Review of an antibody Fv designed against Fusarium PNG1

The target was the N-glycanase PNG1 from the Fusarium fujikuroi species complex, possibly a single domain of it: MPFSRILSFQDDKWNNPEDSIGTFIGFLRGGRYRCWEAVGPARLAFSELSPDIKNCLETSNIPPADIVSWSIYMVGHTEENAAPEILICSTDSKTRKKLRKLIRDSKIMDKYPGIGLGDVSALPDRPVIRELP

The starting Fv: VH: EVQLVESGGGLVQPGRSLRLSCTTSGFTFSYFETSWFRQAPGKGLEWVGFIFSRNNHATAEYAAFVKGRFTISRDDSRSIAYLQMTSLKPEDTAVYYCSRDIWSEREVEYWGQGTLVTVSS VL: DILMTQTPLSLSVTPGQPASISCKSSQSLMYDVDGSSLYWYLQKPGQSPQLLIYEASDRASGVPERFSGSGSGTDFTLKIRRVEAEDVGVYYCMQDLYLPDTFGQGTKVEIK

Binder residues carry H: or L: for the heavy or light chain, and target residues have no prefix. Numbering is sequential along each chain. All structures and binding outcomes here were computed, and none was measured.

In the starting complex, H:W103 of CDR-H3 lay against L28, R29, Y33, V75 and E85. CDR-H2 covered the loop around H77 and N81. H:E105, H:E107 and L:E55 faced a basic helix bearing R96, K97, R100 and R104, while CDR-L3 met R29, G30 and R32. Each design was made from the best so far, called the parent.

Design 1. From what the model said, H:F52L + L:Y31Q likely diminished binding greatly. In the parent, H:F52 of CDR-H2 rested against H77 and N81, and L:Y31 of CDR-L1 against R29. The variant could not be placed reliably, so its contacts were unknown. Losing both aromatic faces may have been costly, but neither substitution was isolated. The parent was kept.

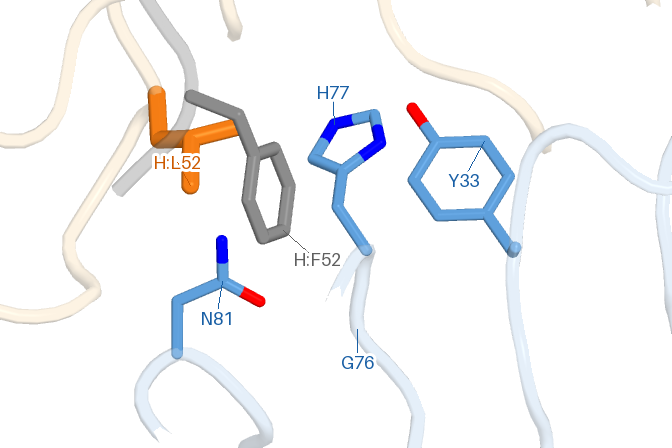
H:F52L beside Y33, H77 and N81, with the old side chain in gray, the new one in orange and target residues in blue. Dashes in these pictures mark polar contacts in a single prediction; some don't hold up in repeat predictions, and the text doesn't count them.

Design 2. Once the binder acquired H:F52G + H:R54K, the complex was predicted to be much less stable. H:R54 had touched A83 and hydrogen-bonded to the G114 backbone. No dependable pose emerged. Glycine removed the ring facing H77 and N81 and may have loosened CDR-H2, while lysine kept the charge without arginine's broad hydrogen-bonding group. Both were dropped.

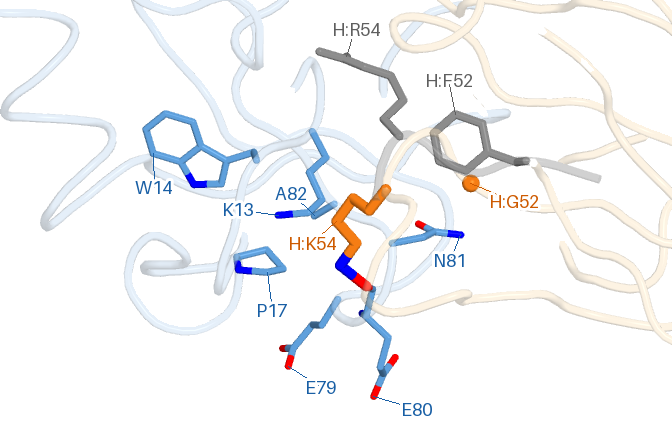
H:F52G + H:R54K near W14, E80, N81 and A82.

Design 3. Under H:H57G + H:W103N, computed affinity went down sharply. H:H57 had lain against E80, its backbone bonded to N81, and H:W103 had covered the patch around L28, Y33 and V75. The model gave no trustworthy placement. A small, polar asparagine seemed a poor replacement for the indole, although the glycine could also have contributed. The parent stayed.

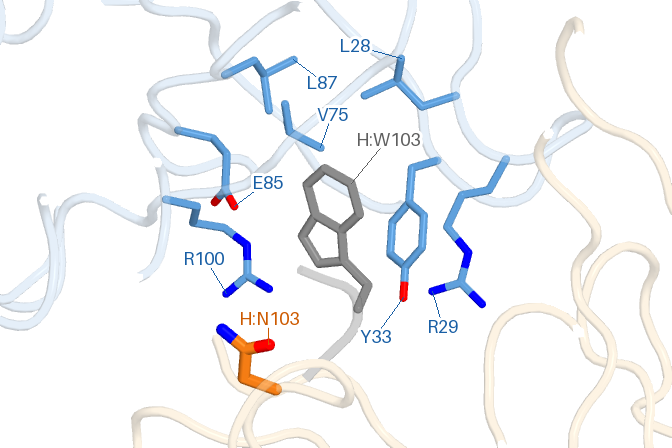
H:W103N laid onto the parent's pose, among L28, R29, Y33, V75 and E85.

Design 4. When H:R106Q + L:Y98W was introduced into the parent, modelled binding was weakened. H:R106 of CDR-H3 had sat near the like-charged R29, and L:Y98 of CDR-L3 had grazed G30. Neither replacement held a contact. The binder shifted, and CDR-H2 lost contacts with N15, H77 and N81, which perhaps outweighed any relief of repulsion. Neither was retained.

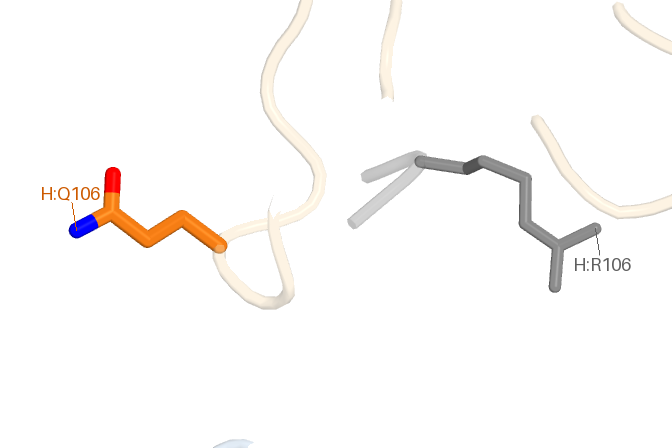
H:R106Q with the parent laid onto the new pose and no target residue near enough to draw.

Design 5. With H:F52S, the binder was expected to bind more tightly. Serine traded the ring's packing on H77 and N81 for a hydrogen bond to N81, suggesting that a small hydroxyl suited this polar loop. H:Y31 reached P113 and the H:S104 backbone bonded to R100, although H:N55 and H:T59 lost some packing and L:E55 came near the like-charged D119. This design became the parent.

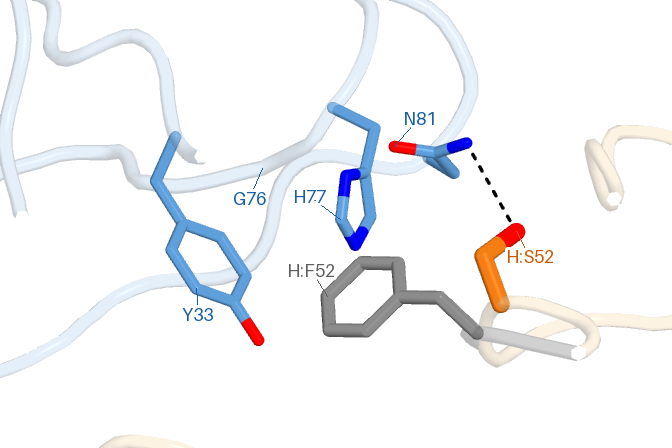
H:F52S beside Y33, G76, H77 and N81.

Design 6. According to the model, H:N56R likely reduced binding by a large margin. The CDR-H2 asparagine had no persistent contact, whereas arginine paired with E85, bonded to the V75 backbone and lay against N81 and A83. However, the binder moved, breaking the hydrogen bonds from H:S52 and H:H57 to N81 and from H:E33 to H77. The long side chain apparently made room by displacing a more useful network, and it was not kept.

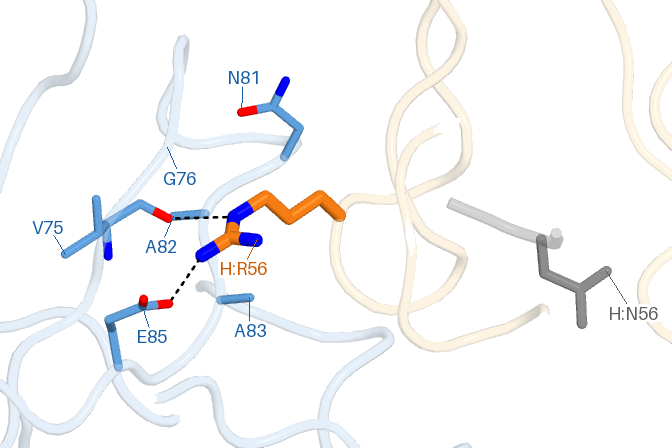
H:N56R near V75, N81, A83 and E85, with the parent laid onto the new pose.

Design 7. With H:N56Q + H:R106P in the binder, the predicted complex was more stable. H:Q56, like the asparagine, held no contact. Proline removed a positive charge that in this parent lay near K97, and itself only brushed R100. Next door, H:E105 gained a salt bridge to R100 and packing on R100 and L117, while H:W103 lost L87 and H:S104 lost its bond to R100. Proline may have shaped CDR-H3 favorably, but its share could not be separated. Both were carried forward.

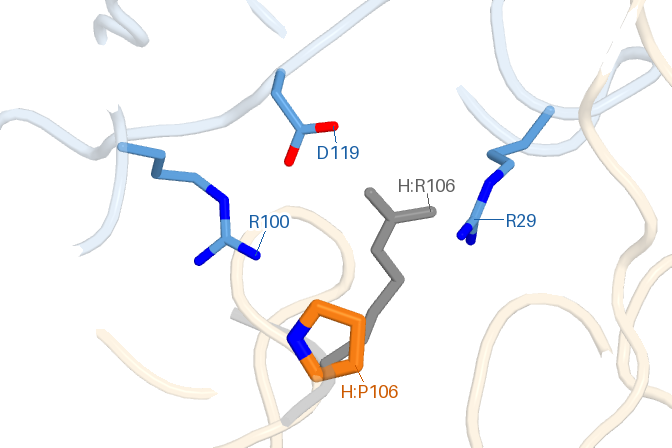
H:R106P with R29, R100 and D119.

Design 8. Under L:Y39K, predicted affinity fell steeply. This CDR-L1 tyrosine had only skimmed R29, and lysine found no lasting partner. The pose changed, separating H:W103 from R29 and breaking the bonds from H:S104 to E85 and H:H57 to N81. The ring may have supported the neighboring loops, or a positive charge may have been unwelcome near R29. The parent was retained.

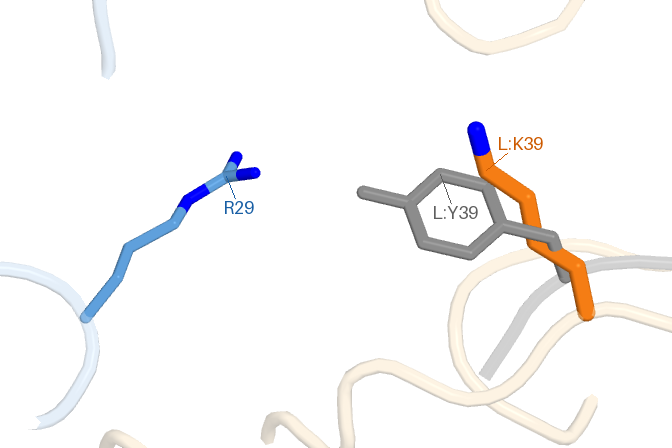
L:Y39K beside R29.

Design 9. When L:Y31E entered the parent, computed binding was greatly weakened. Glutamate still lay against R29 and added a hydrogen bond to its backbone, but formed no salt bridge. The binder shifted, and H:S52 and H:H57 lost their bonds to N81. Tyrosine's flat ring probably positioned the binder against this arginine better than an opposite charge did. The tyrosine stayed.

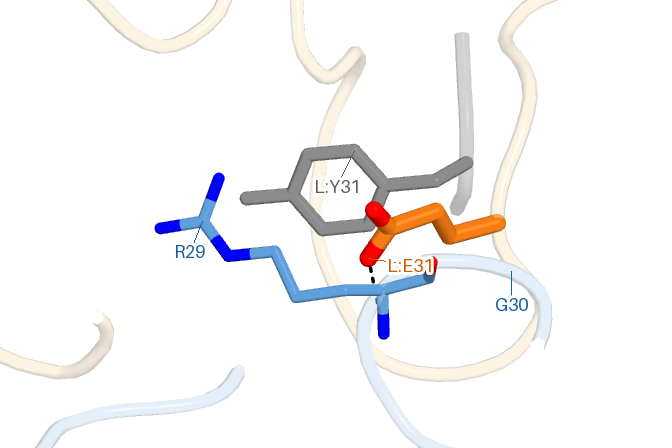
L:Y31E beside R29 and G30.

Design 10. With H:Y31K + L:D96I, the binder was expected to bind far less tightly. In CDR-H1, lysine exchanged tyrosine's packing on P113 and G114 for a bond to the P113 backbone. In CDR-L3, isoleucine rested on G30 and R32, where the aspartate's backbone had bonded to R32. The altered pose also cost the H:S52 bond to N81 and the H:E105 bridge to R100. Either substitution could have been responsible, and both were discarded.

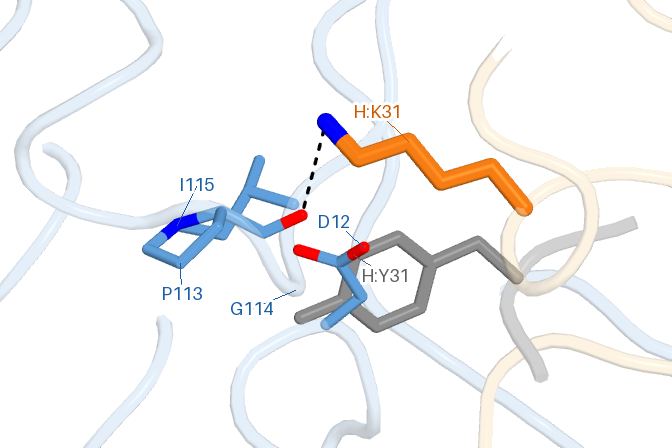
H:Y31K near D12, P113 and G114.

Design 11. From the model's output, L:V33T + L:D34E likely had no appreciable effect on binding. Threonine, like valine, scarcely reached S121, and glutamate preserved the aspartate's salt bridge to R96. This part of CDR-L1 seemed to accept either length of acid. The parent was unchanged.

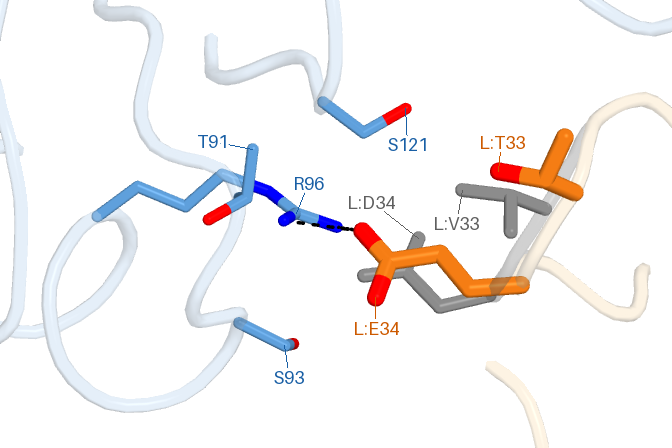
L:V33T + L:D34E near S93, R96 and S121.

Design 12. After the binder acquired H:I102R + L:L97S, the modelled complex was less stable. Arginine gave a previously unengaged CDR-H3 position a salt bridge to E85. Serine replaced leucine's glancing contacts with backbone-to-backbone bonds to G31 and R32. Yet the binder moved, taking H:Y31 from P113 and G114 toward R104 and G116, and breaking the H:E33 bond to H77. The new contacts apparently did not repay that rearrangement, and the pair was dropped.

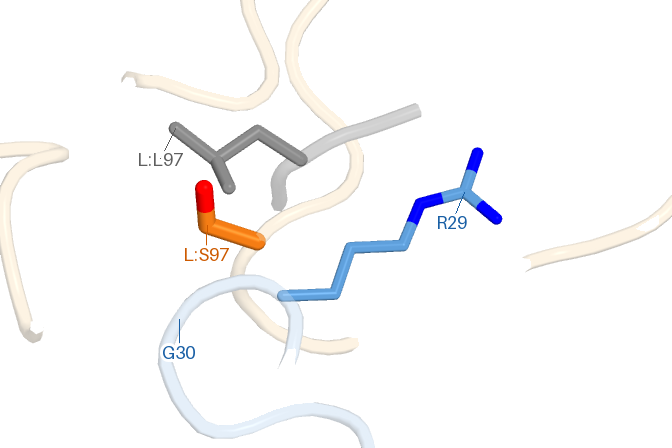
L:L97S beside R29 and G30.

Design 13. Under H:E105Q, computed affinity dropped sharply. The glutamate had formed salt bridges with R100 and R104 and packed against R100 and L117. Glutamine made only marginal contact with them, and H:S104 lost its bond to the L117 backbone. Because the two side chains are nearly the same size, this single substitution pointed to the negative charge as what held CDR-H3 against the basic helix. The glutamate was kept.

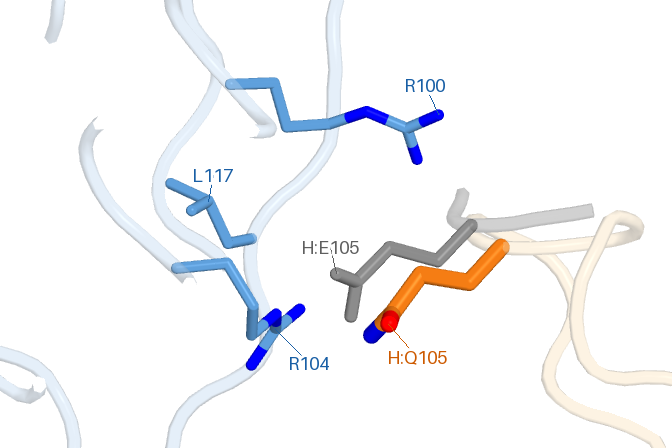
H:E105Q with R100, R104 and L117.

Design 14. When H:A58Q was introduced, predicted binding was left essentially unchanged. Both side chains lay at the fringe of N81, and H:T59 regained packing on H77 without evident benefit. This CDR-H2 position appeared to have room for a larger polar residue but little use for one. The parent stood.

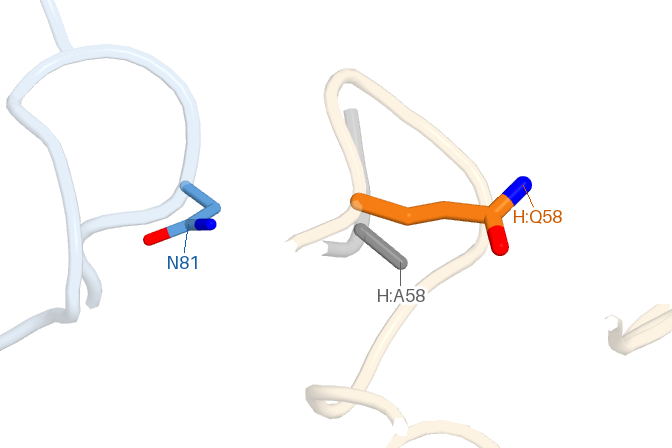
H:A58Q beside N81.

Design 15. With H:S53R + L:Y98R, tighter binding was expected. H:S53 had hardly touched N81, whereas its replacement lay against A83. L:R98 bonded to the G30 backbone, where tyrosine had held no stable contact. Packing also appeared between H:R54 and N81, H:T59 and H77, and H:W103 and L87. Neither arginine formed a salt bridge, so reach may have mattered more than charge, though their separate contributions were unknown. This design became the parent.

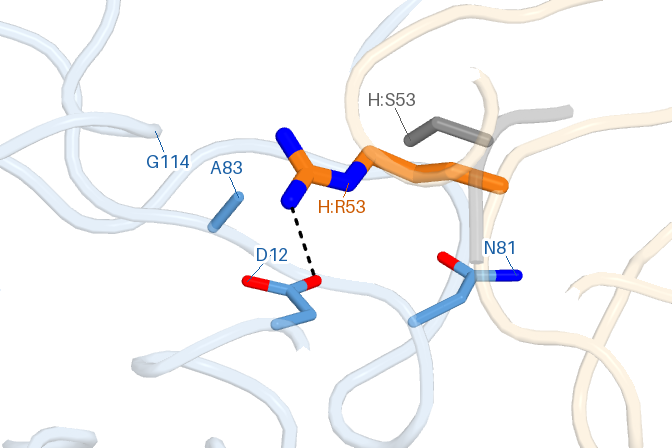
H:S53R near D12, N81, A83 and G114.

Design 16. By the model's account, H:E33V + H:H57G likely diminished binding. H:E33 of CDR-H1 had hydrogen-bonded to the target's Y33 and H77, which valine's side chain could not do. Glycine kept only a trace of histidine's contact with E80 and lost the backbone bond to N81. The binder shifted, also losing the H:S52 bond to N81 and the H:E105 bridge to R100. As H:H57G was never tried alone, the cost could not be divided. Neither was adopted.

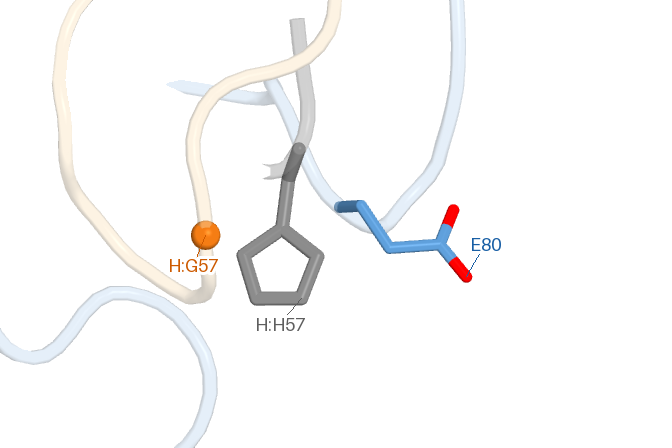
H:H57G beside E80.

The best overall was design 15, predicted to bind far better than the start, with a confidently modelled interface. It carried H:F52S + H:S53R + H:N56Q + H:R106P + L:Y98R: VH: EVQLVESGGGLVQPGRSLRLSCTTSGFTFSYFETSWFRQAPGKGLEWVGFISRRNQHATAEYAAFVKGRFTISRDDSRSIAYLQMTSLKPEDTAVYYCSRDIWSEPEVEYWGQGTLVTVSS VL: DILMTQTPLSLSVTPGQPASISCKSSQSLMYDVDGSSLYWYLQKPGQSPQLLIYEASDRASGVPERFSGSGSGTDFTLKIRRVEAEDVGVYYCMQDLRLPDTFGQGTKVEIK

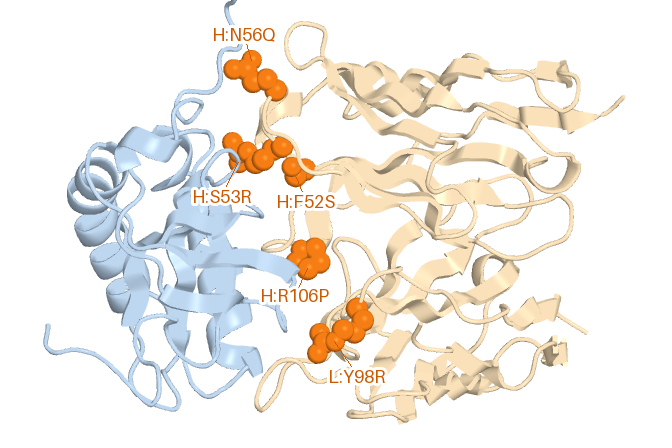
The whole final complex, with the target in pale blue, the binder in pale orange and side chains that differ from the start as orange spheres.

The predictions favored acidic side chains facing the basic helix. The clearest case was H:E105 against R100 and R104, accompanied in the final model by H:E107 at R100, L:D58 at K94 and L:D34 at R96, where glutamate also served. They favored keeping aromatics at L:Y31 and L:Y39, near R29. H:W103 on the patch around L28, Y33 and V75, and H:Y31 on P113 and G114, also looked worth keeping, although they were changed only in pairs.

Around H77 and N81, the predictions favored hydrogen bonding, with a small hydroxyl at H:S52 supported by H:E33, H:T59 and the H:H57 backbone. Glutamine at H:56 with proline at H:106, and arginines at both H:53 and L:98, were favored as pairs. They disfavored neutralizing H:E105, replacing L:Y31 with glutamate or L:Y39 with lysine, and reaching for E85 with an arginine at H:56. Every design that visibly shifted the pose was predicted to bind less well, even when the substituted residue gained contacts of its own.